Interviewer: A binder at this site faces a mixed surface, where greasy side chains lie beside charged ones and backbone groups are available for hydrogen bonding. How does a nanobody satisfy them all? The target is a DUF2442 domain-containing protein from Herbaspirillum.

Target sequence: MRWEVVELKQCGKYALQVRFRDGMEGSVRFLPSFFRGVFAELQDPAQFSRVRLVDGVVTWPGELDLAPDAMHDEIKRNGQWLLA

Starting nanobody: DVQLVESGGGLVQAGGSLRLSCAASGFTLSVSSVYWGRQAPGKGREWVSGIDGPAYARAYASSVKGRFTISRDNAKNTLYLQMNNLKPEDTALYYCVKSENDYLDYSLLDNSFNYWGQGTQVTVSS

Co-folded model of the target and the binder:
Amino acid sequence: MRWEVVELKQCGKYALQVRFRDGMEGSVRFLPSFFRGVFAELQDPAQFSRVRLVDGVVTWPGELDLAPDAMHDEIKRNGQWLLA
Amino acid sequence: DVQLVESGGGLVQAGGSLRLSCAASGFTLSVSSVYWGRQAPGKGREWVSGIDGPAYARAYASSVKGRFTISRDNAKNTLYLQMNNLKPEDTALYYCVKSENDYLDYSLLDNSFNYWGQGTQVTVSS
Repeated sequence: MRWEVVELKQCGKYALQVRFRDGMEGSVRFLPSFFRGVFAELQDPAQFSRVRLVDGVVTWPGELDLAPDAMHDEIKRNGQWLLA
Repeated sequence: DVQLVESGGGLVQAGGSLRLSCAASGFTLSVSSVYWGRQAPGKGREWVSGIDGPAYARAYASSVKGRFTISRDNAKNTLYLQMNNLKPEDTALYYCVKSENDYLDYSLLDNSFNYWGQGTQVTVSS
């Protein structure tokens, strides 16, 4: 089963609020340590804010995305997902 | 010792699909930076896709985005590449790579300290 994100908004400098097709909602928060290697450019707030949904997947320009299955599992387990 | 064993390659018609697997041993995928790379005949090695840390974030080459999906199964310590809408230009030896770093970095394909599998051949006929 592929989990789909149906709503996305930025709710802080490095924080997102998401809602899945099954109605589950939660936040995704990013610690500074996440912004390494290929993701380093997203620490620039102008780049981070370009987040959008592509086919139910949280995506940034540059062919970067977050696995929606992992996001759903973490939010279900913990109410939020803290990325580091 | 680190070992990476690819499988799932084969001959397929353009427009078809294949799923590659990479069985990993000697390290834990869920805390590692791992990649799929490929090498077409007479070409250099090319970055295809990578997945960072505990499967939070993924990166793709622009030539495969929307067609290929990287994933992993932590219980089986196995990395996957689902390849859809294959094209003749996808013909290559595909291999998985474990980085010395614990984060995803495009430059790691040139690093002599990477661990490489032997590869699995994908051939896409027109």

Designer: The binder's CDR2 and neighbouring framework run along the target's Glu63 to Ala67, while CDR3 meets the target's loop from Arg36 to Val38. Numbering is sequential along each chain, with no antibody scheme. All structures and binding outcomes here are computed, with no experiment behind them.

Interviewer: Each mutation is made in the binder, on the best design so far. Is R58N, in CDR2, a tighter or a looser binder?

Designer: Much looser, by prediction. The binder's Arg58 lies against the target's Asp65 and Ala67, and holds Asp65 by both a backbone hydrogen bond and a salt bridge. Asparagine is short and neutral, so it cannot supply that charge pairing, and the variant has no reliable docked arrangement.

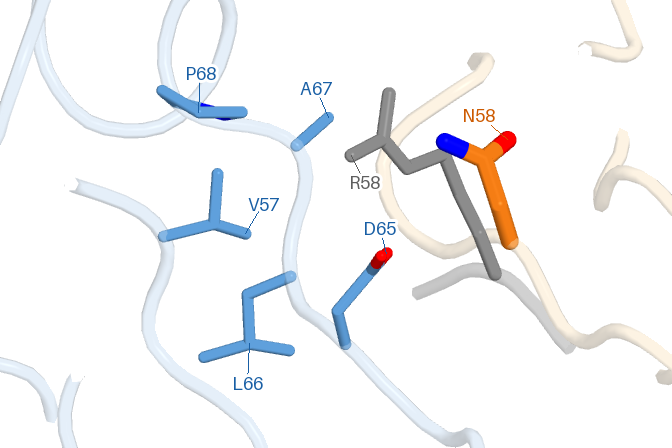
R58N near the target's Asp65 and Ala67, with the old side chain gray, the new one orange and target residues blue. The close-ups each come from a single predicted structure, whose polar contacts are dashed; only those that persist from model to model count as bonds in the text.

Interviewer: Rank D102P, in CDR3, against the best design so far.

Designer: The existing design is predicted to bind more strongly. The binder's Asp102 forms a salt bridge with the target's Arg36, whereas proline makes no lasting contact. The lost charge pair probably explains it, though proline may also constrain the loop.

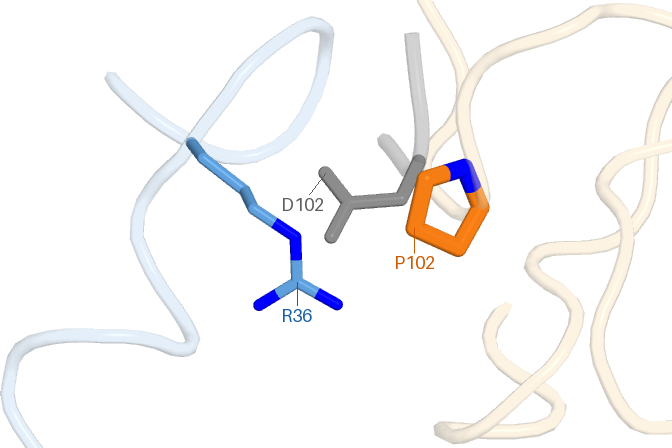
D102P beside the target's Arg36.

Interviewer: How does L104H, also in CDR3, alter the interaction?

Designer: The modelled interaction is greatly diminished. The binder's Leu104 rests against the target's Val38 and hydrogen-bonds to it, backbone to backbone. Histidine yields no dependable placement, perhaps because a flat, polar ring suits valine less well than leucine does.

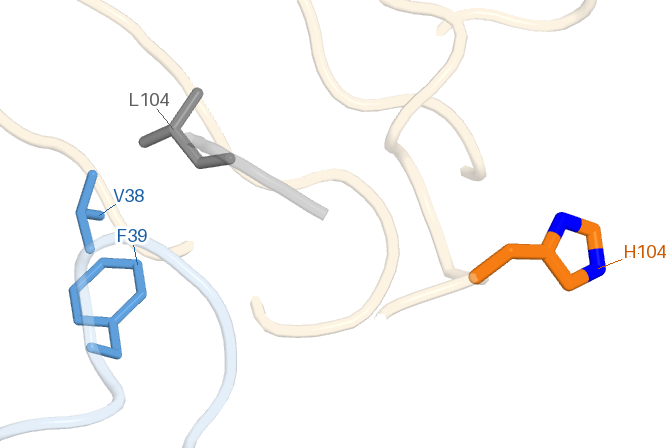
L104H overlaid on the earlier pose, with the target's Val38 and Phe39.

Interviewer: Does R58K bind more tightly?

Designer: No, predicted binding is far weaker, and the docking becomes uncertain. Lysine keeps the positive charge, so charge alone seems insufficient. Arginine's longer reach and flat guanidinium group may be what fits the target's Asp65 and Ala67.

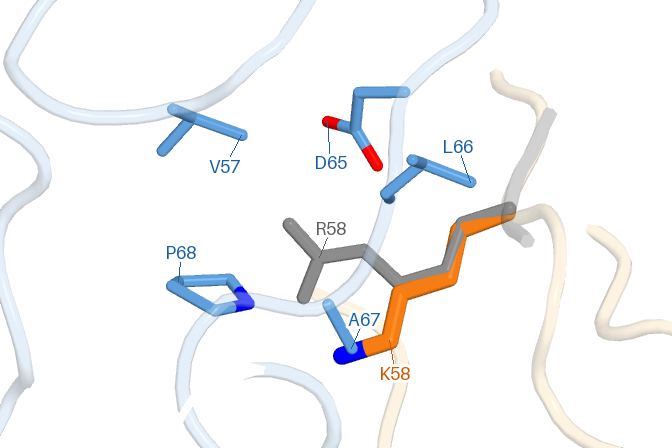
R58K overlaid on the earlier pose, with the target's Asp65 and Ala67.

Interviewer: Is L104K tighter or looser?

Designer: Far looser in the prediction, with no trustworthy bound arrangement. Lysine brings a charge to where the binder's leucine meets the target's nonpolar Val38, and shielding that charge from water is probably costly.

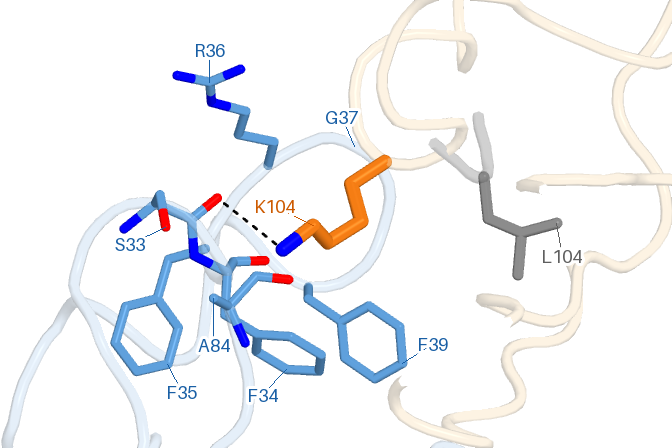
L104K with the target's Phe34, Arg36, Gly37 and Phe39.

Interviewer: Which binds more strongly, the CDR3 variant Y103S or the best design so far?

Designer: The existing design, by a wide computed margin. The binder's Tyr103 lies over the target's Arg36 and Gly37. Serine keeps a hydroxyl but gives up the broad ring that presumably covers this loop, and no clear binding mode emerges.

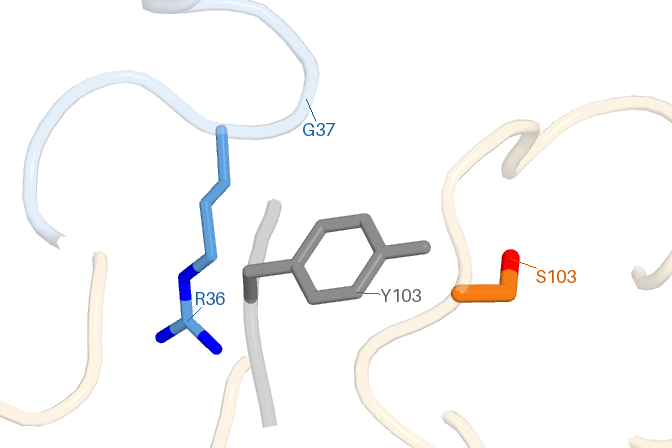
Y103S overlaid on the earlier pose, with the target's Arg36 and Gly37.

Interviewer: What does Y103E do to the interaction?

Designer: It is predicted to weaken it severely. Glutamate could in principle pair with the target's Arg36, yet the complex has no convincing geometry. Together with serine, this suggests that the ring's surface matters more here than a polar group.

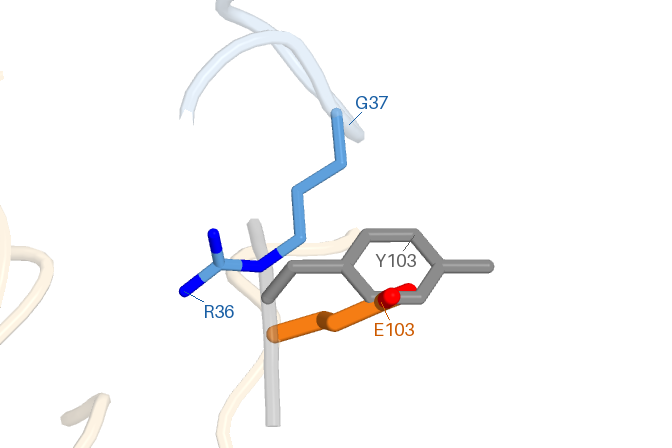
Y103E beside the target's Arg36 and Gly37.

Interviewer: Does D105Y, further along CDR3, tighten binding?

Designer: No, it is expected to bind far more weakly. The binder's Asp105 only grazes the target's Val38. Tyrosine settles against the target's Gly37, but the binder's Tyr103 loses its own contact there, and its Asp102 loses the salt bridge to the target's Arg36. The new ring seems to displace useful neighbours.

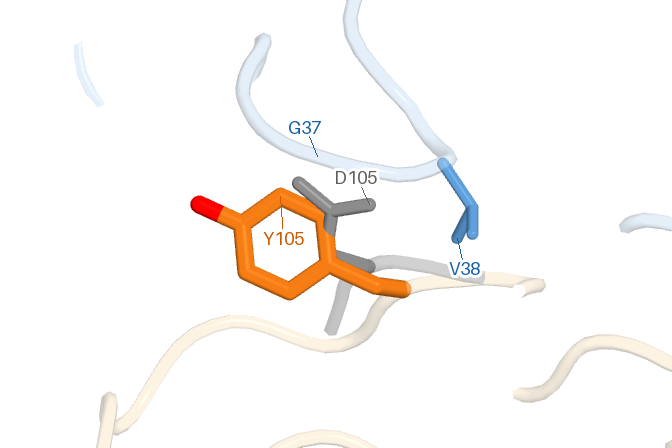
D105Y with the target's Gly37 and Val38.

Interviewer: Back in CDR2, is A59E tighter or looser?

Designer: Much looser, as modelled, and its placement is unresolved. The binder's Ala59 just brushes the target's Val38, Glu63 and Leu64. Glutamate probably crowds that space, and it adds negative charge near an already acidic strand.

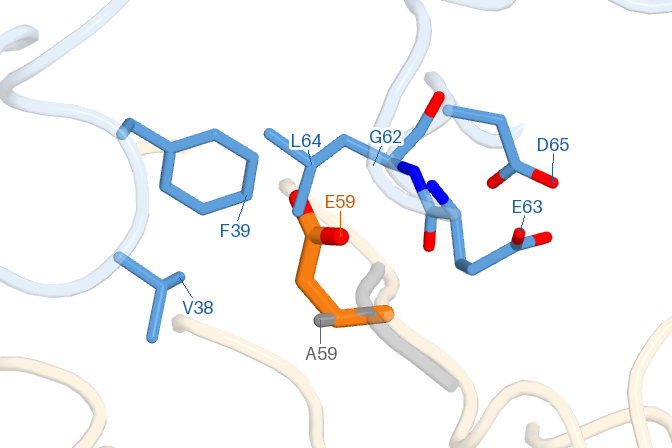
A59E overlaid on the earlier pose, with the target's Val38, Glu63 and Leu64.

Interviewer: How does L104A rank against the best design so far?

Designer: The existing design is predicted to be far stronger. Alanine is nonpolar and could make the same backbone hydrogen bond to the target's Val38, yet the variant finds no secure position. I infer that leucine's size matters as well as its greasiness.

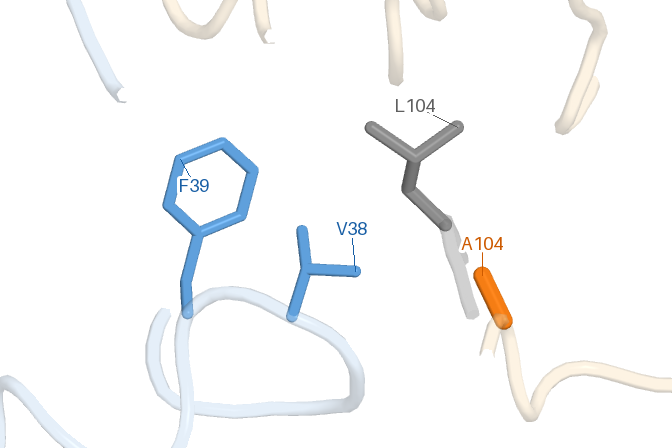
L104A overlaid on the earlier pose, with the target's Val38 and Phe39.

Interviewer: How does Y56I, in CDR2, change the interaction?

Designer: The computed interaction is diminished. The binder's Tyr56 leans on the target's Trp81 and Leu83 and makes a backbone hydrogen bond with its Ala67. Isoleucine keeps that bond and the Trp81 contact, and packs against the target's Ala67, Ala70 and Met71, but loses Leu83. The aromatic ring may simply fit this patch better.

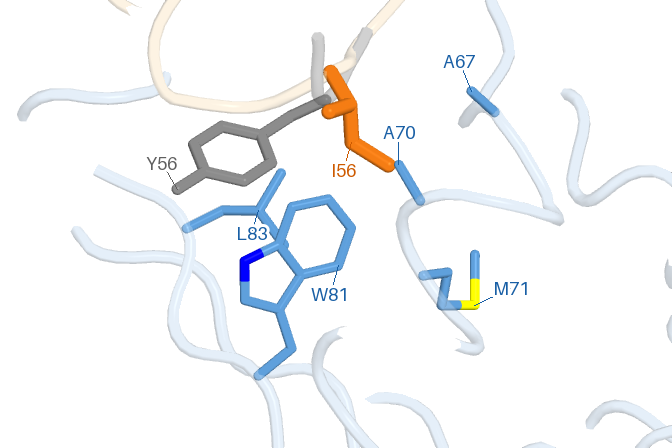
Y56I among the target's Ala67, Ala70, Met71, Trp81 and Leu83.

Interviewer: Does A55N, next door, bind more tightly?

Designer: Yes, it is predicted to. The binder's Ala55 only skims the target's Ala67, Ala70 and Trp81. Asparagine nestles against the target's Phe34 and Leu83 and hydrogen-bonds to the backbone of its Ala84, so the amide appears to find a polar partner beside a greasy patch. A55N is carried forward in the best design so far.

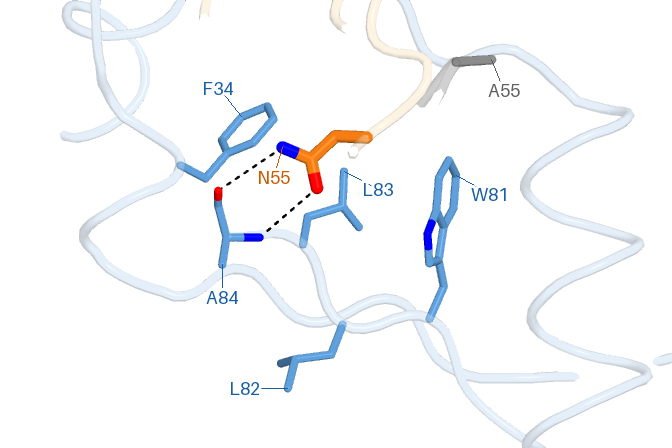
A55N with the old binder overlaid on the new pose, near the target's Phe34, Leu83 and Ala84.

Interviewer: On that background, is the CDR2 variant A57V tighter or looser?

Designer: Far looser, by prediction. The binder's Ala57 sits against the target's Phe34 and Phe39. Valine touches both and adds the target's Leu66, but the binder's Leu104 loses the contact it has with Phe39 in this background. The extra bulk may wedge the surfaces apart.

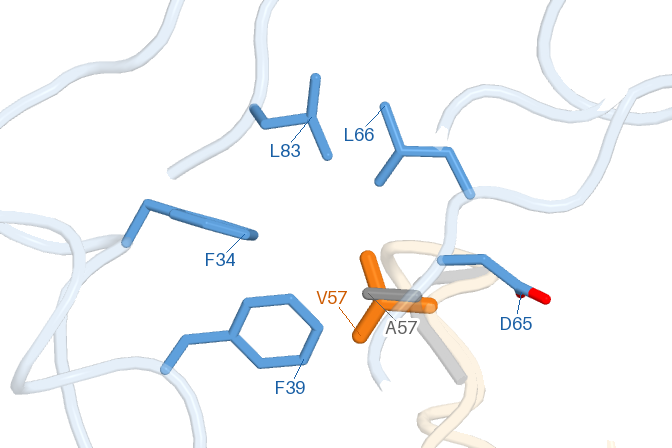
A57V with the target's Phe34, Phe39 and Leu66.

Interviewer: Rank Y106R, in CDR3, against the best design so far.

Designer: The variant appears stronger in the prediction. The binder's Tyr106 rests on the target's Val38. Arginine preserves that contact and adds a hydrogen bond to the backbone of the target's Gly62, plausibly because its long stem can cover valine while its tip reaches further. The best design so far now carries A55N and Y106R.

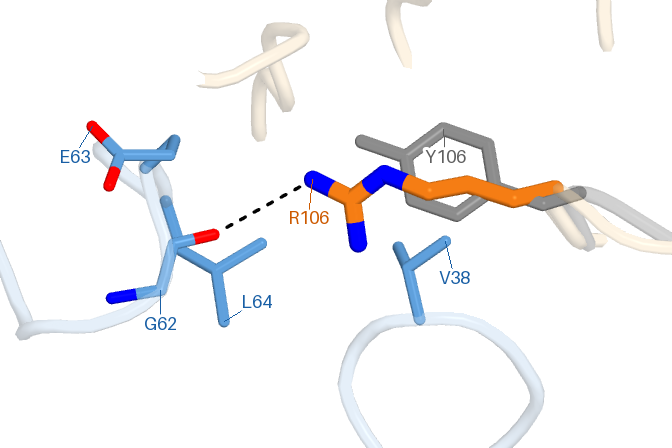
Y106R with the target's Val38 and Gly62.

Interviewer: What effect does D52Y, in CDR2, have?

Designer: The predicted interaction is sharply reduced. The binder's Asp52 has only a glancing contact with the target's Phe39. Tyrosine hydrogen-bonds to the target's Arg36, and the binder's Asp102 gains a hydrogen bond with that residue too, involving backbone. These gains do not explain the decline.

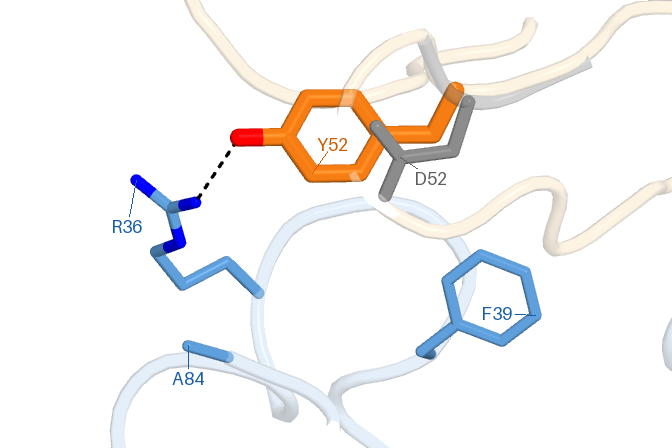
D52Y with the target's Arg36 and Phe39.

Interviewer: Does R58I bind more tightly?

Designer: No, modelled binding is much weaker. Isoleucine retains the backbone hydrogen bond with the target's Asp65, but loses the salt bridge and the packing against Asp65 and Ala67. Backbone pairing alone seems not to be enough.

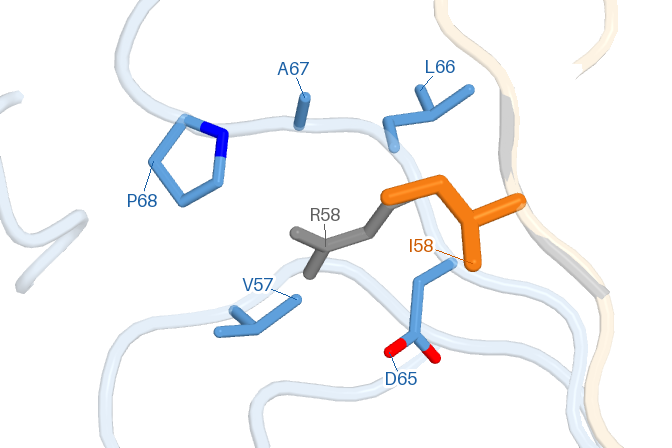
R58I near the target's Asp65 and Ala67.

Interviewer: Is N55A tighter or looser?

Designer: Far looser, as computed. This restores the binder's original alanine while keeping its Arg106. Alanine touches the target's Phe34, but the Leu83 contact and the hydrogen bond to Ala84 disappear, which supports the idea that asparagine contributes through them.

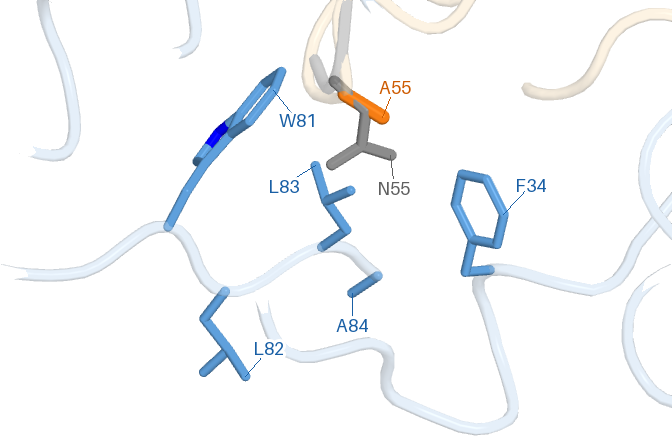
N55A with the target's Phe34, Leu83 and Ala84.

Interviewer: Which is stronger, R58Q or the best design so far?

Designer: The existing design, by a large predicted margin. Glutamine keeps the backbone bond with the target's Asp65, adds another hydrogen bond to it and still touches the target's Ala67, but cannot form a salt bridge. Across the replacements here, arginine's charge and shape seem to be needed together.

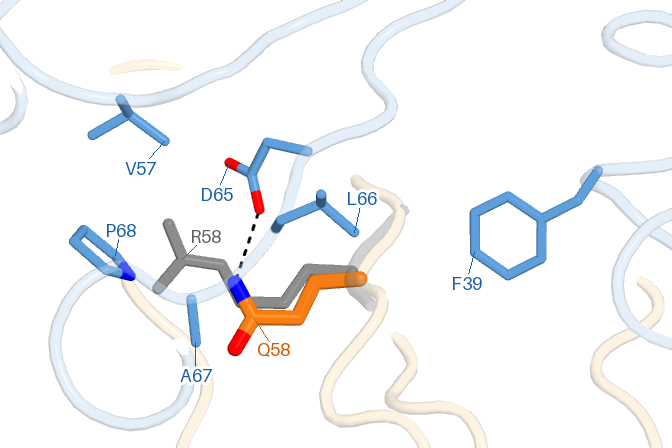
R58Q near the target's Asp65 and Ala67.

Interviewer: How does A59I alter the interaction?

Designer: It is predicted to weaken it. In this background, the binder's Ala59 lies against the target's Val38. Isoleucine keeps that contact and reaches the target's Leu64, but the binder's Arg106 comes away from Val38. As with glutamate, space seems to be limiting.

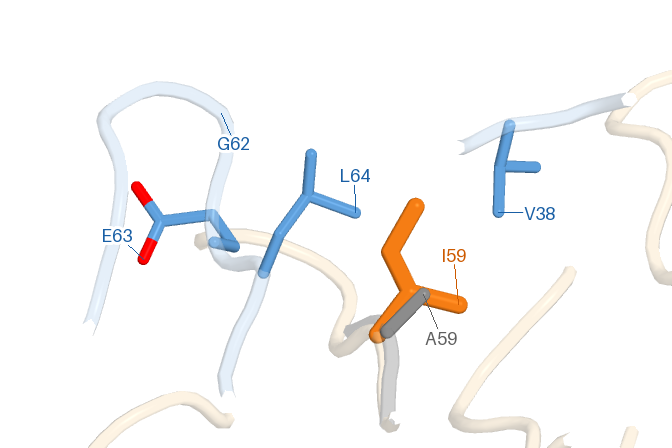
A59I with the target's Val38 and Leu64.

Interviewer: Which design is best overall?

Designer: The one carrying A55N and Y106R. It is predicted to bind far better than the starting nanobody, with a confidently modelled interface.

Final sequence: DVQLVESGGGLVQAGGSLRLSCAASGFTLSVSSVYWGRQAPGKGREWVSGIDGPNYARAYASSVKGRFTISRDNAKNTLYLQMNNLKPEDTALYYCVKSENDYLDRSLLDNSFNYWGQGTQVTVSS

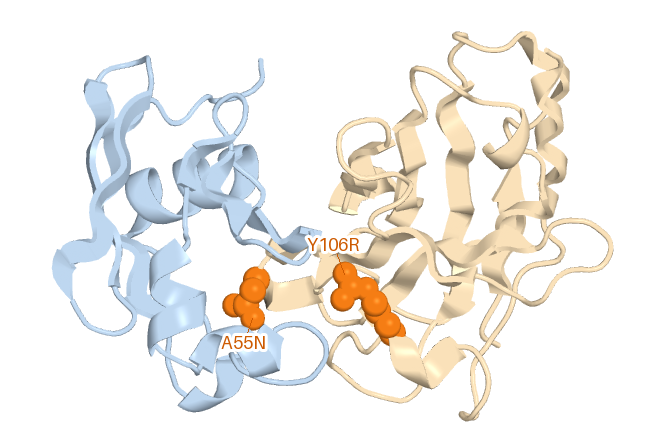
The final complex, with the target pale blue, the binder pale orange and the side chains changed by A55N and Y106R as orange spheres.

Interviewer: What does this target want from a binder?

Designer: The predictions favor backbone pairing supported by closely fitted side chains. The binder's Tyr56, Arg58, Tyr60 and Leu104 bond to the backbone of the target's Ala67, Asp65, Glu63 and Val38, respectively. The binder's framework Ser62 and Lys65 also touch the target's Glu63, and Lys65 pairs with the target's Asp65, though these framework positions are untested.

In the binder's CDR2, the predictions favor arginine at 58 for the target's Asp65, an aromatic ring at 56 beside its Trp81, and asparagine at 55 to reach its Ala84 backbone. In CDR3, they favor an acid at 102 for the target's Arg36, a ring at 103 over that loop, leucine at 104 against its Val38 and Phe39, and arginine at 106 to reach its Gly62 backbone.

They disfavor replacing the binder's Arg58, even with lysine, making position 104 small or polar, enlarging the alanines at 57 and 59, and putting tyrosine at 52 or 105. On this surface, a new contact can come with weaker predicted binding, especially when it costs a neighbour its own.